Nanobody design against a cyanobacterial Nif11 domain

The target is a Nif11 domain-containing protein from Cyanobacteriota, and the sequence used may be just one domain of it.

Target sequence: MSQSTLTISGLEDFMQLVLEDQVLQDKLQACPDEESLVSCVVQLGQEKGYRFTDEEVREKLAQIREEHEFTYPLSDVPPQILYFY

The site is a mostly helical surface with adjoining loops, where hydrophobic side chains lie among polar and acidic ones. The binder is a 118-residue nanobody, numbered sequentially rather than by an antibody scheme.

Starting design: QVQLVESGGGLVQAGGSLRLSCAASGSTFIILGMGWYRQAPGKERELVAAIDENTGSTYYADSVKGRFTISRDNAKNTVYLQMNSLKPEDTAVYYCAAKLLFRIENYWGQGTQVTVSS

Backbone model:
């Protein structure tokens, strides 16, 4: 595959934006279930100019749930305790 | 939106036991992990025990290992802290906390008082 086929999903960039934006956080946390959350992420991403699919969001959420200790923006990689700090 | 409500605190004599409960409601599917902190008067809030929602892995502060046990029910919306062999130094307000998807900071309950008399 040529480098011109790289997927620039924007999902990673959008997730970073969410961590910095309380309004987006509140909207996403108001979703009643994970299926609705996936749709909300896609819709809010589109409103902010990002392009990614439902499948990309589902895969990212599963990754976060298994590796949530690595989603912090800080330079130190925290042990499980630091997630609650 | 997530709400956390603690219960089960009270007055108990040293050597006794208490069981704290923390019921989560609202969009609980976004909870990554839950835990218990405590704060004694004039002291900083400290992490006591935690449980990862996905893996079920647990953590305990050294001061409570072997005496306290954190667990969750099968519905995954309530966690418990079983506190055995209580000591006066365990006296504190105990706070339930949850780590949520899309947020850096914990969500906190209102706290429940635990008082251990000698």
């Amino acid at each position: 595959m040529s480098q011109s086929t790289l997927t620039i999903s924007g999902l990673e960039d959008f997730m970073q934006l969410v961590l910095e934006d309380q309004v987006l956080q509140d909207k996403l946390q108001a979703c009643p279930d994970e299926e609705s959350l996936v749709s909300c992420v896609v819709q809010l991403g589109q409103e902010k100019g990002y392009r990614f699919t439902d499948e990309e969001v589902r895969e990212k959420l599963a990754q976060i749930r298994e590796e949530h200790e690595f989603t912090y923006p800080l330079s130190d990689v925290p042990p499980q305790i630091l997630y609650f700090y | 939106q997530v709400q956390l409500v603690e219960s089960g605190g009270g007055l108990v004599q040293a050597g006794g036991s208490l069981r704290l409960s923390c019921a989560a409601s609202g969009s609980t599917f976004i909870i990554l992990g839950m835990g218990w902190y405590r704060q004694a008067p004039g002291k900083e809030r400290e992490l006591v025990a935690a449980i990862d929602e996905n893996t079920g892995s647990t953590y305990y502060a050294d001061s409570v290992k072997g005496r306290f046990t954190i667990s969750r029910d099968n519905a995954k919306n309530t966690v418990y802290l079983q506190m055995n062999s209580l000591k006066p130094e365990d006296t504190a307000v105990y706070y339930c906390a949850a780590k949520l998807l899309f947020r850096i900071e914990n969500y906190w309950g209102q706290g429940t008082q635990v008082t251990v008399s000698s």

Nothing here has been tested in the laboratory, so all structures and changes in binding are predictions. Edits always refer to the binder, and the residues they contact belong to the target.

The first mutant, L32V, shortens a CDR1 leucine that rests against target I64, R65 and H68. Computed binding goes down, and no reliable pose emerges. Valine may be too short to reach this helix.

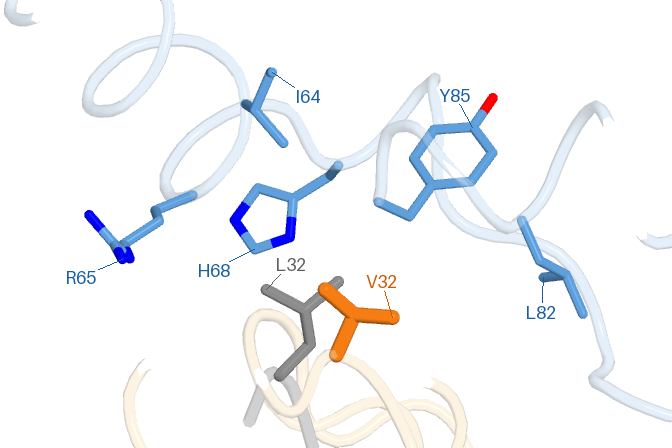
L32V near target I64, R65 and H68, with the old side chain gray, the new one orange and target residues blue. Dashes in these pictures mark polar contacts in a single prediction; the text goes by what most predictions agree on, which may be fewer bonds.

In N54G + T55S + I104K + E105D, only N54 has a steady contact to begin with, packing against target R65 and hydrogen-bonding to its backbone. The score is essentially unchanged. K104 lies against L19 and forms a salt bridge with E20, while G54 only grazes R65, so gain and loss may cancel. The starting design remains the running best.

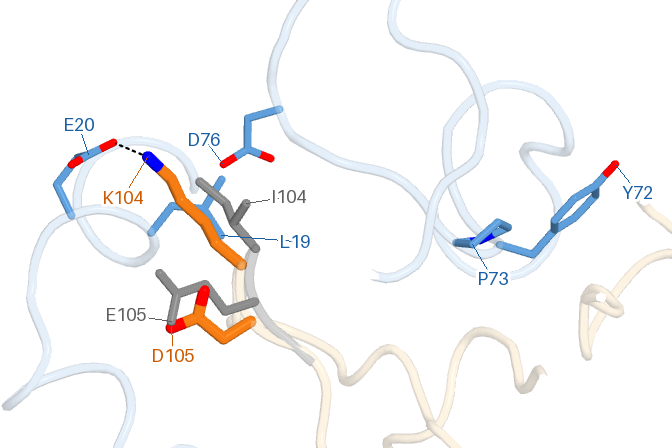
I104K and E105D with target L19, E20 and D76.

S27T adds a methyl group to a CDR1 serine that hydrogen-bonds to the backbone of target Q29. The edit is computed to be neutral and is not kept. T27 merely brushes Q29 and C31, suggesting that the original bond contributes little.

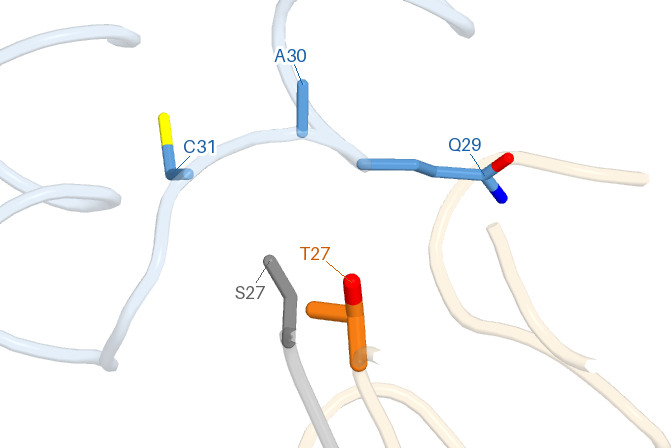
S27T beside target Q29, A30 and C31.

L32H puts an imidazole in place of the leucine on target I64, R65 and H68. This mutant is inferior by the score and cannot be placed with confidence. Since valine also fares worse, the position probably needs both leucine's reach and its nonpolar character.

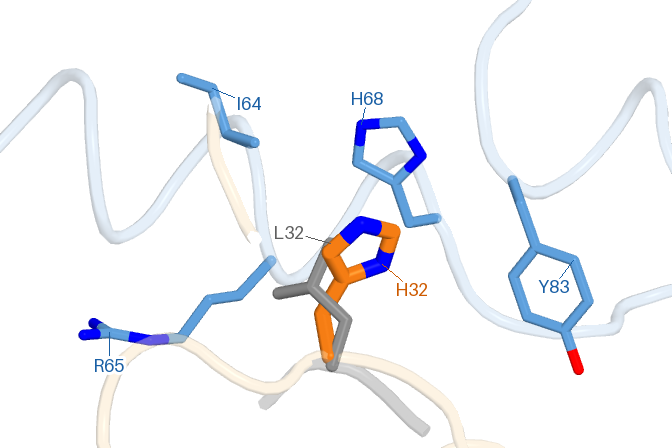
L32H with target I64, R65 and H68.

G33S + L100V + F102V + I104R alters CDR1 and CDR3. Binder F102 sits among target M15, V18, L28 and L37, L100 grazes Q29, and the other two have no steady partner. The combination is predicted to stabilize the complex and becomes the running best. The pose shifts, bringing binder S33, A50 and S57 onto target F70. V102 keeps L28 and gains a backbone hydrogen bond to Q29, while binder R103 loses its bonds to Q25 and D26. The new packing on F70 may outweigh the losses, but no single edit can be credited.

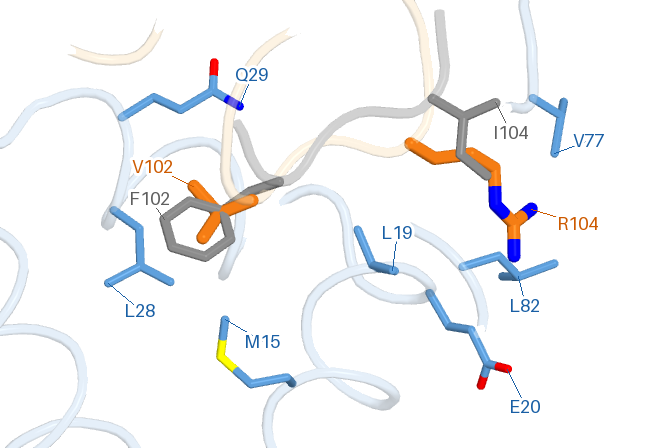
F102V and I104R with target M15, L19, E20, L28 and Q29.

F29Y + Y59F + L101H + N106R changes the phenylalanine lying along target C31 to E34 and L37, the tyrosine on F70 and T71, the leucine on I64, and an asparagine near S75. Computed binding falls sharply, leaving no trustworthy pose. Added polarity at two hydrophobic contacts, 29 and 101, is a plausible cause.

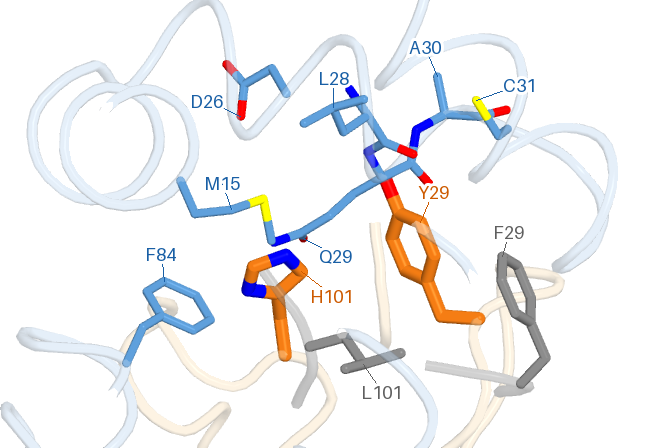
L101H and F29Y laid onto the earlier pose, near target M15, L28, Q29 and C31.

N54I replaces a CDR2 asparagine that now only skims target R65 and E66. The edit is computed to be unfavorable. I54 packs on R65, but binder L32 loses I64 and binder A50 loses F70, so the branched side chain may gain its contact at the expense of better ones.

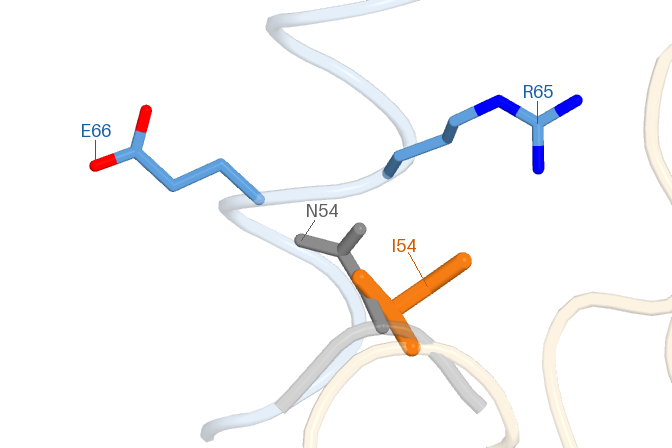
N54I beside target R65 and E66.

In S57V + A97L + R103N + E105K, S57 touches target F70, R103 lightly meets several residues including Q25 and Q29, and the others make no steady contact. The mutant is far inferior by the score and has no dependable pose. These modest contacts do not explain so large a loss.

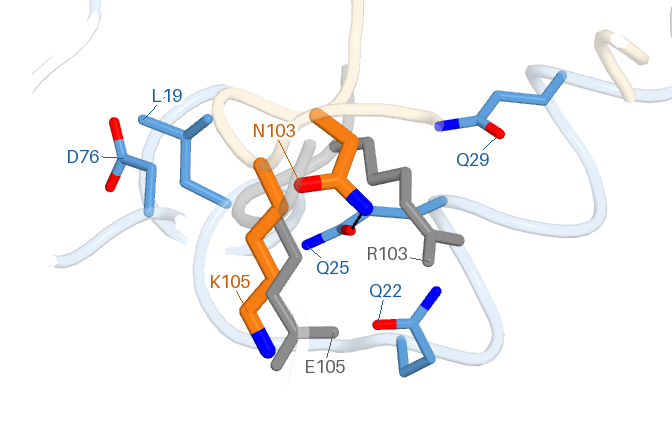
R103N and E105K with target Q22, Q25, Q29 and D76.

F29Y + L32W + R104N + E105Y enlarges the CDR1 residues on target C31 to L37 and on I64, R65 and H68; R104 has only faint contacts and E105 no steady ones. The edits are predicted to destabilize the complex severely, and its pose is uncertain. Tryptophan may be too bulky for the space leucine occupies.

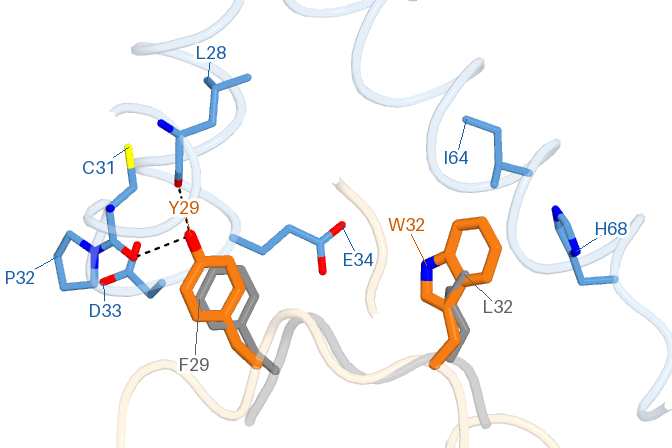
F29Y and L32W with target C31 to E34, I64 and H68.

F29L + S33D + N106D + Y107N affects the same phenylalanine, the serine on target F70, the asparagine near S75 and a tyrosine hydrogen-bonded to Q29. Computed binding drops steeply, with no credible pose. Two aromatic rings are lost and two carboxylates are offered to an acidic target, either of which could be costly.

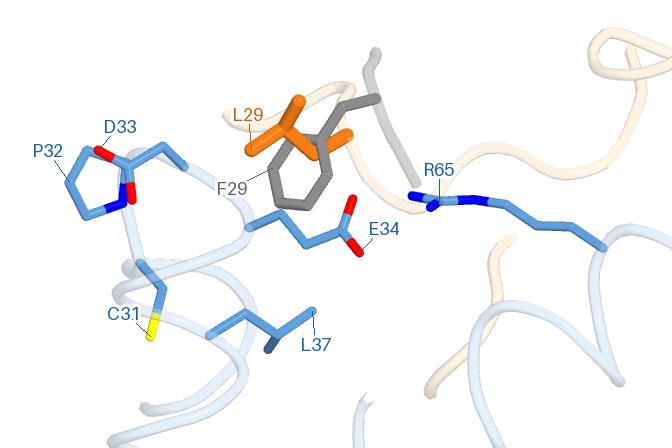
F29L with target C31 to E34, L37 and R65.

S27T + F29N + V102M + E105K edits the serine near target Q29 and C31, the phenylalanine reaching L37, the valine on L28 and a glutamate without a steady partner. The result is inferior by the score. In a shifted pose, M102 reaches M15 and V18 and T27 bonds to the Q29 backbone, but N29 packs only on D33. Losing the ring, along with some CDR2 packing on F70, probably outweighs those gains.

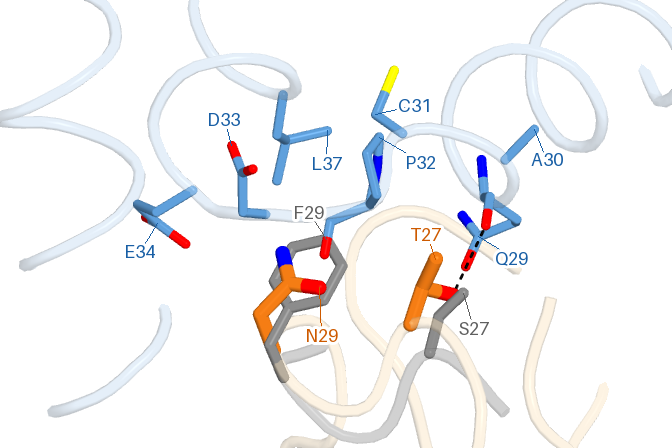
F29N and S27T along target Q29 to E34 and L37.

I30M replaces a CDR1 isoleucine in slight contact with target Q29. Computed binding goes up, and the edit joins the running best. M30 packs against Q29 and L37, although binder F29 loses C31. The longer, unbranched chain seems to reach hydrophobic surface that isoleucine cannot.

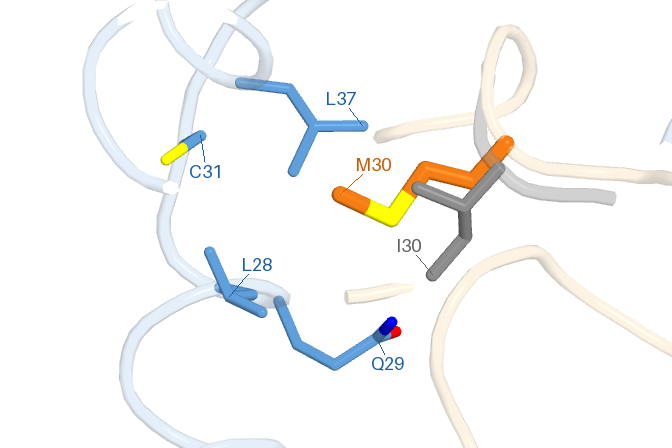
I30M with target L28, Q29, C31 and L37.

In S27Q + S57T + L101A + R103A, the serines have light contacts, with target Q29 and C31 and with F70 respectively. L101 packs on I64 and R103 on Q29. This set is computed to be strongly unfavorable and yields no reliable pose. Trimming two CDR3 side chains to alanine likely removes useful packing.

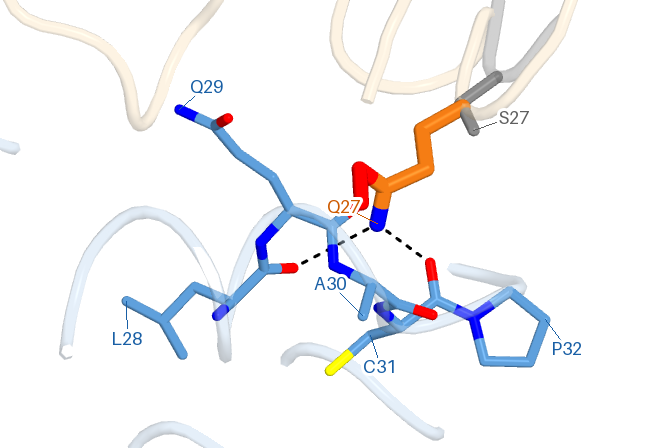
S27Q near target L28 to P32.

D52R reverses the charge of a CDR2 residue that hardly meets target H68. It is predicted to stabilize the complex and is carried forward. R52 hydrogen-bonds to the backbone of H68 and T71 and lies against H68, E69 and P73. Binder S33 now bonds to H68 and binder L47 reaches Y72, though binder L32 loses I64. Arginine's length and hydrogen-bond donors appear to suit the end of this helix, where E69 should also favor a positive charge.

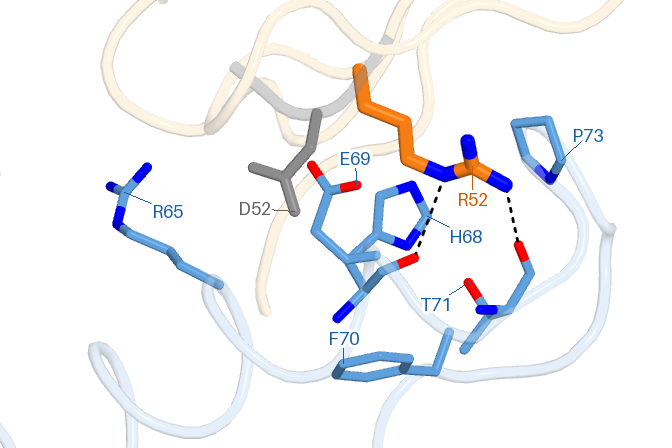
D52R with target H68, E69, T71 and P73.

F29K + A50T + S57N + A98L changes the ring on target P32 to E34 and L37, the alanine on P73 and L74, a serine bonded to E69 and an alanine close to L74. The mutant is much inferior by the score. K29 reaches P32 and D33 but not L37, T50 and N57 retain only glancing contacts, and binder L47 leaves Y72. Weakening both ends of the interface may explain the drop.

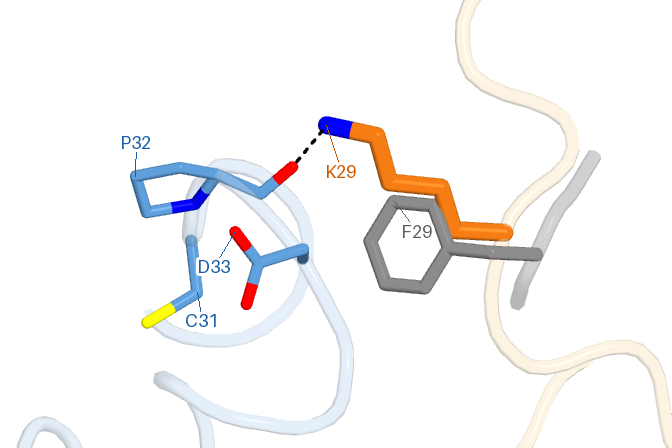
F29K with target C31, P32 and D33, the old binder laid onto the new pose.

F29L + N54D + A97P + R103E involves that ring again, an asparagine skimming target R65, E66 and E69, the alanine on L74 and the arginine on Q29. Computed binding goes down heavily, and the pose is unresolved. Repulsion from acidic target residues or backbone strain from proline could add to the loss of the ring.

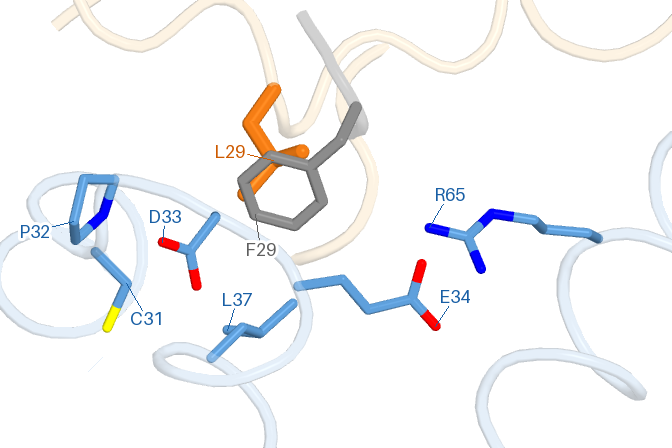
F29L with target P32, D33, E34 and L37.

A50G removes the methyl group that packs on target P73 and L74. The edit is predicted to destabilize the complex. G50 only grazes F70, and binder L47 loses Y72, though binder L32 regains I64. The methyl probably helps seat the target loop.

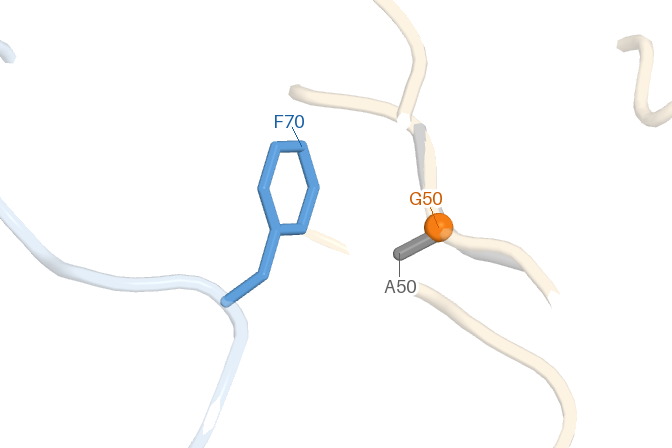
A50G near target F70, the old binder laid onto the new pose.

K99T shortens a CDR3 lysine resting on target H68 and L74. Computed binding holds level, and the running best stands. T99 keeps H68 and trades L74 for a hydrogen bond to the S75 backbone, apparently an even exchange.

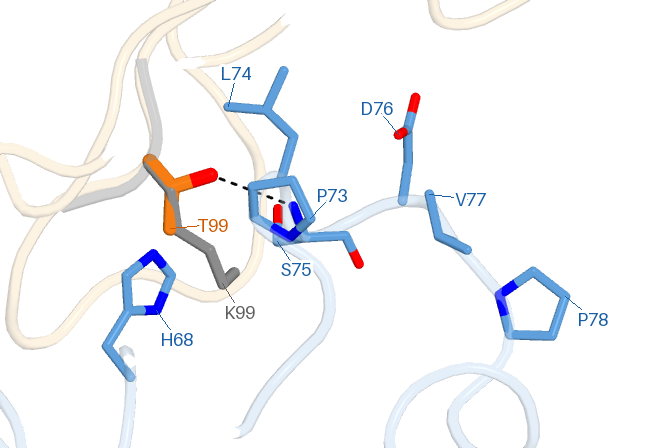
K99T with target H68, L74 and S75.

R104N replaces an arginine whose backbone hydrogen-bonds to target Q25. The mutant is equivalent by the score and is not retained. N104 preserves that bond and adds contact with L19, suggesting that the side chain matters little here.

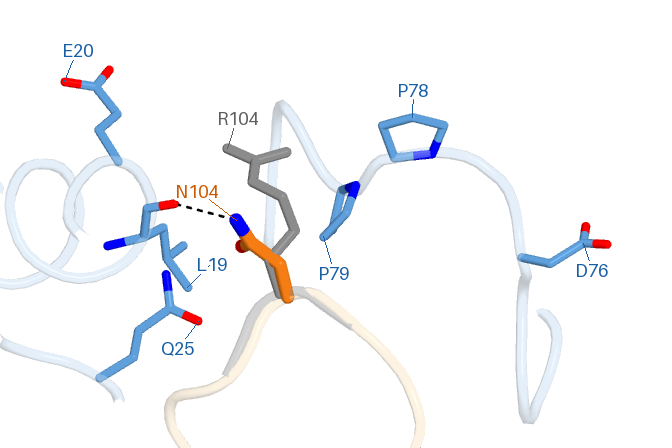
R104N with target L19, E20 and Q25.

The best design overall carries I30M + G33S + D52R + L100V + F102V + I104R. It is far superior to the start by the score, and its interface is modelled with confidence.

Final design: QVQLVESGGGLVQAGGSLRLSCAASGSTFMILSMGWYRQAPGKERELVAAIRENTGSTYYADSVKGRFTISRDNAKNTVYLQMNSLKPEDTAVYYCAAKVLVRRENYWGQGTQVTVSS

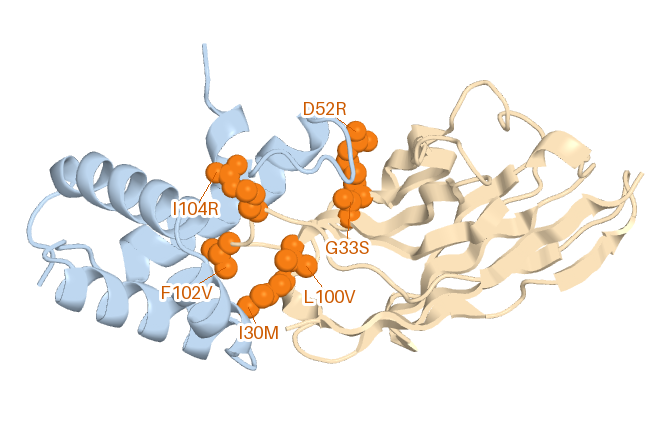
The final complex, with the target pale blue, the binder pale orange and the changed side chains as orange spheres.

The predictions favor a binder that covers two regions of this target. Around target L28, Q29 and L37, they favor a long, flexible hydrophobic residue at binder position 30 and phenylalanine at 29, although F29 is only ever edited alongside other residues. Binder L101, V102, R103 and Y107 complete this region, and L101 also reaches target L61 and I64.

Along target R65 to L74, the predictions favor leucine at binder position 32, arginine at 52 and alanine at 50, supported by hydrogen bonds from binder S33, T55 and S57 and packing from binder Y37, L47 and Y59. Positions 27, 99 and 104 tolerate some substitution. The predictions argue against shortening L32 or making it polar, against glycine at 50 and against isoleucine at 54. Less certainly, they also disfavor replacing F29, stripping the side chains at 101 and 103, and adding negative charge opposite this acidic surface.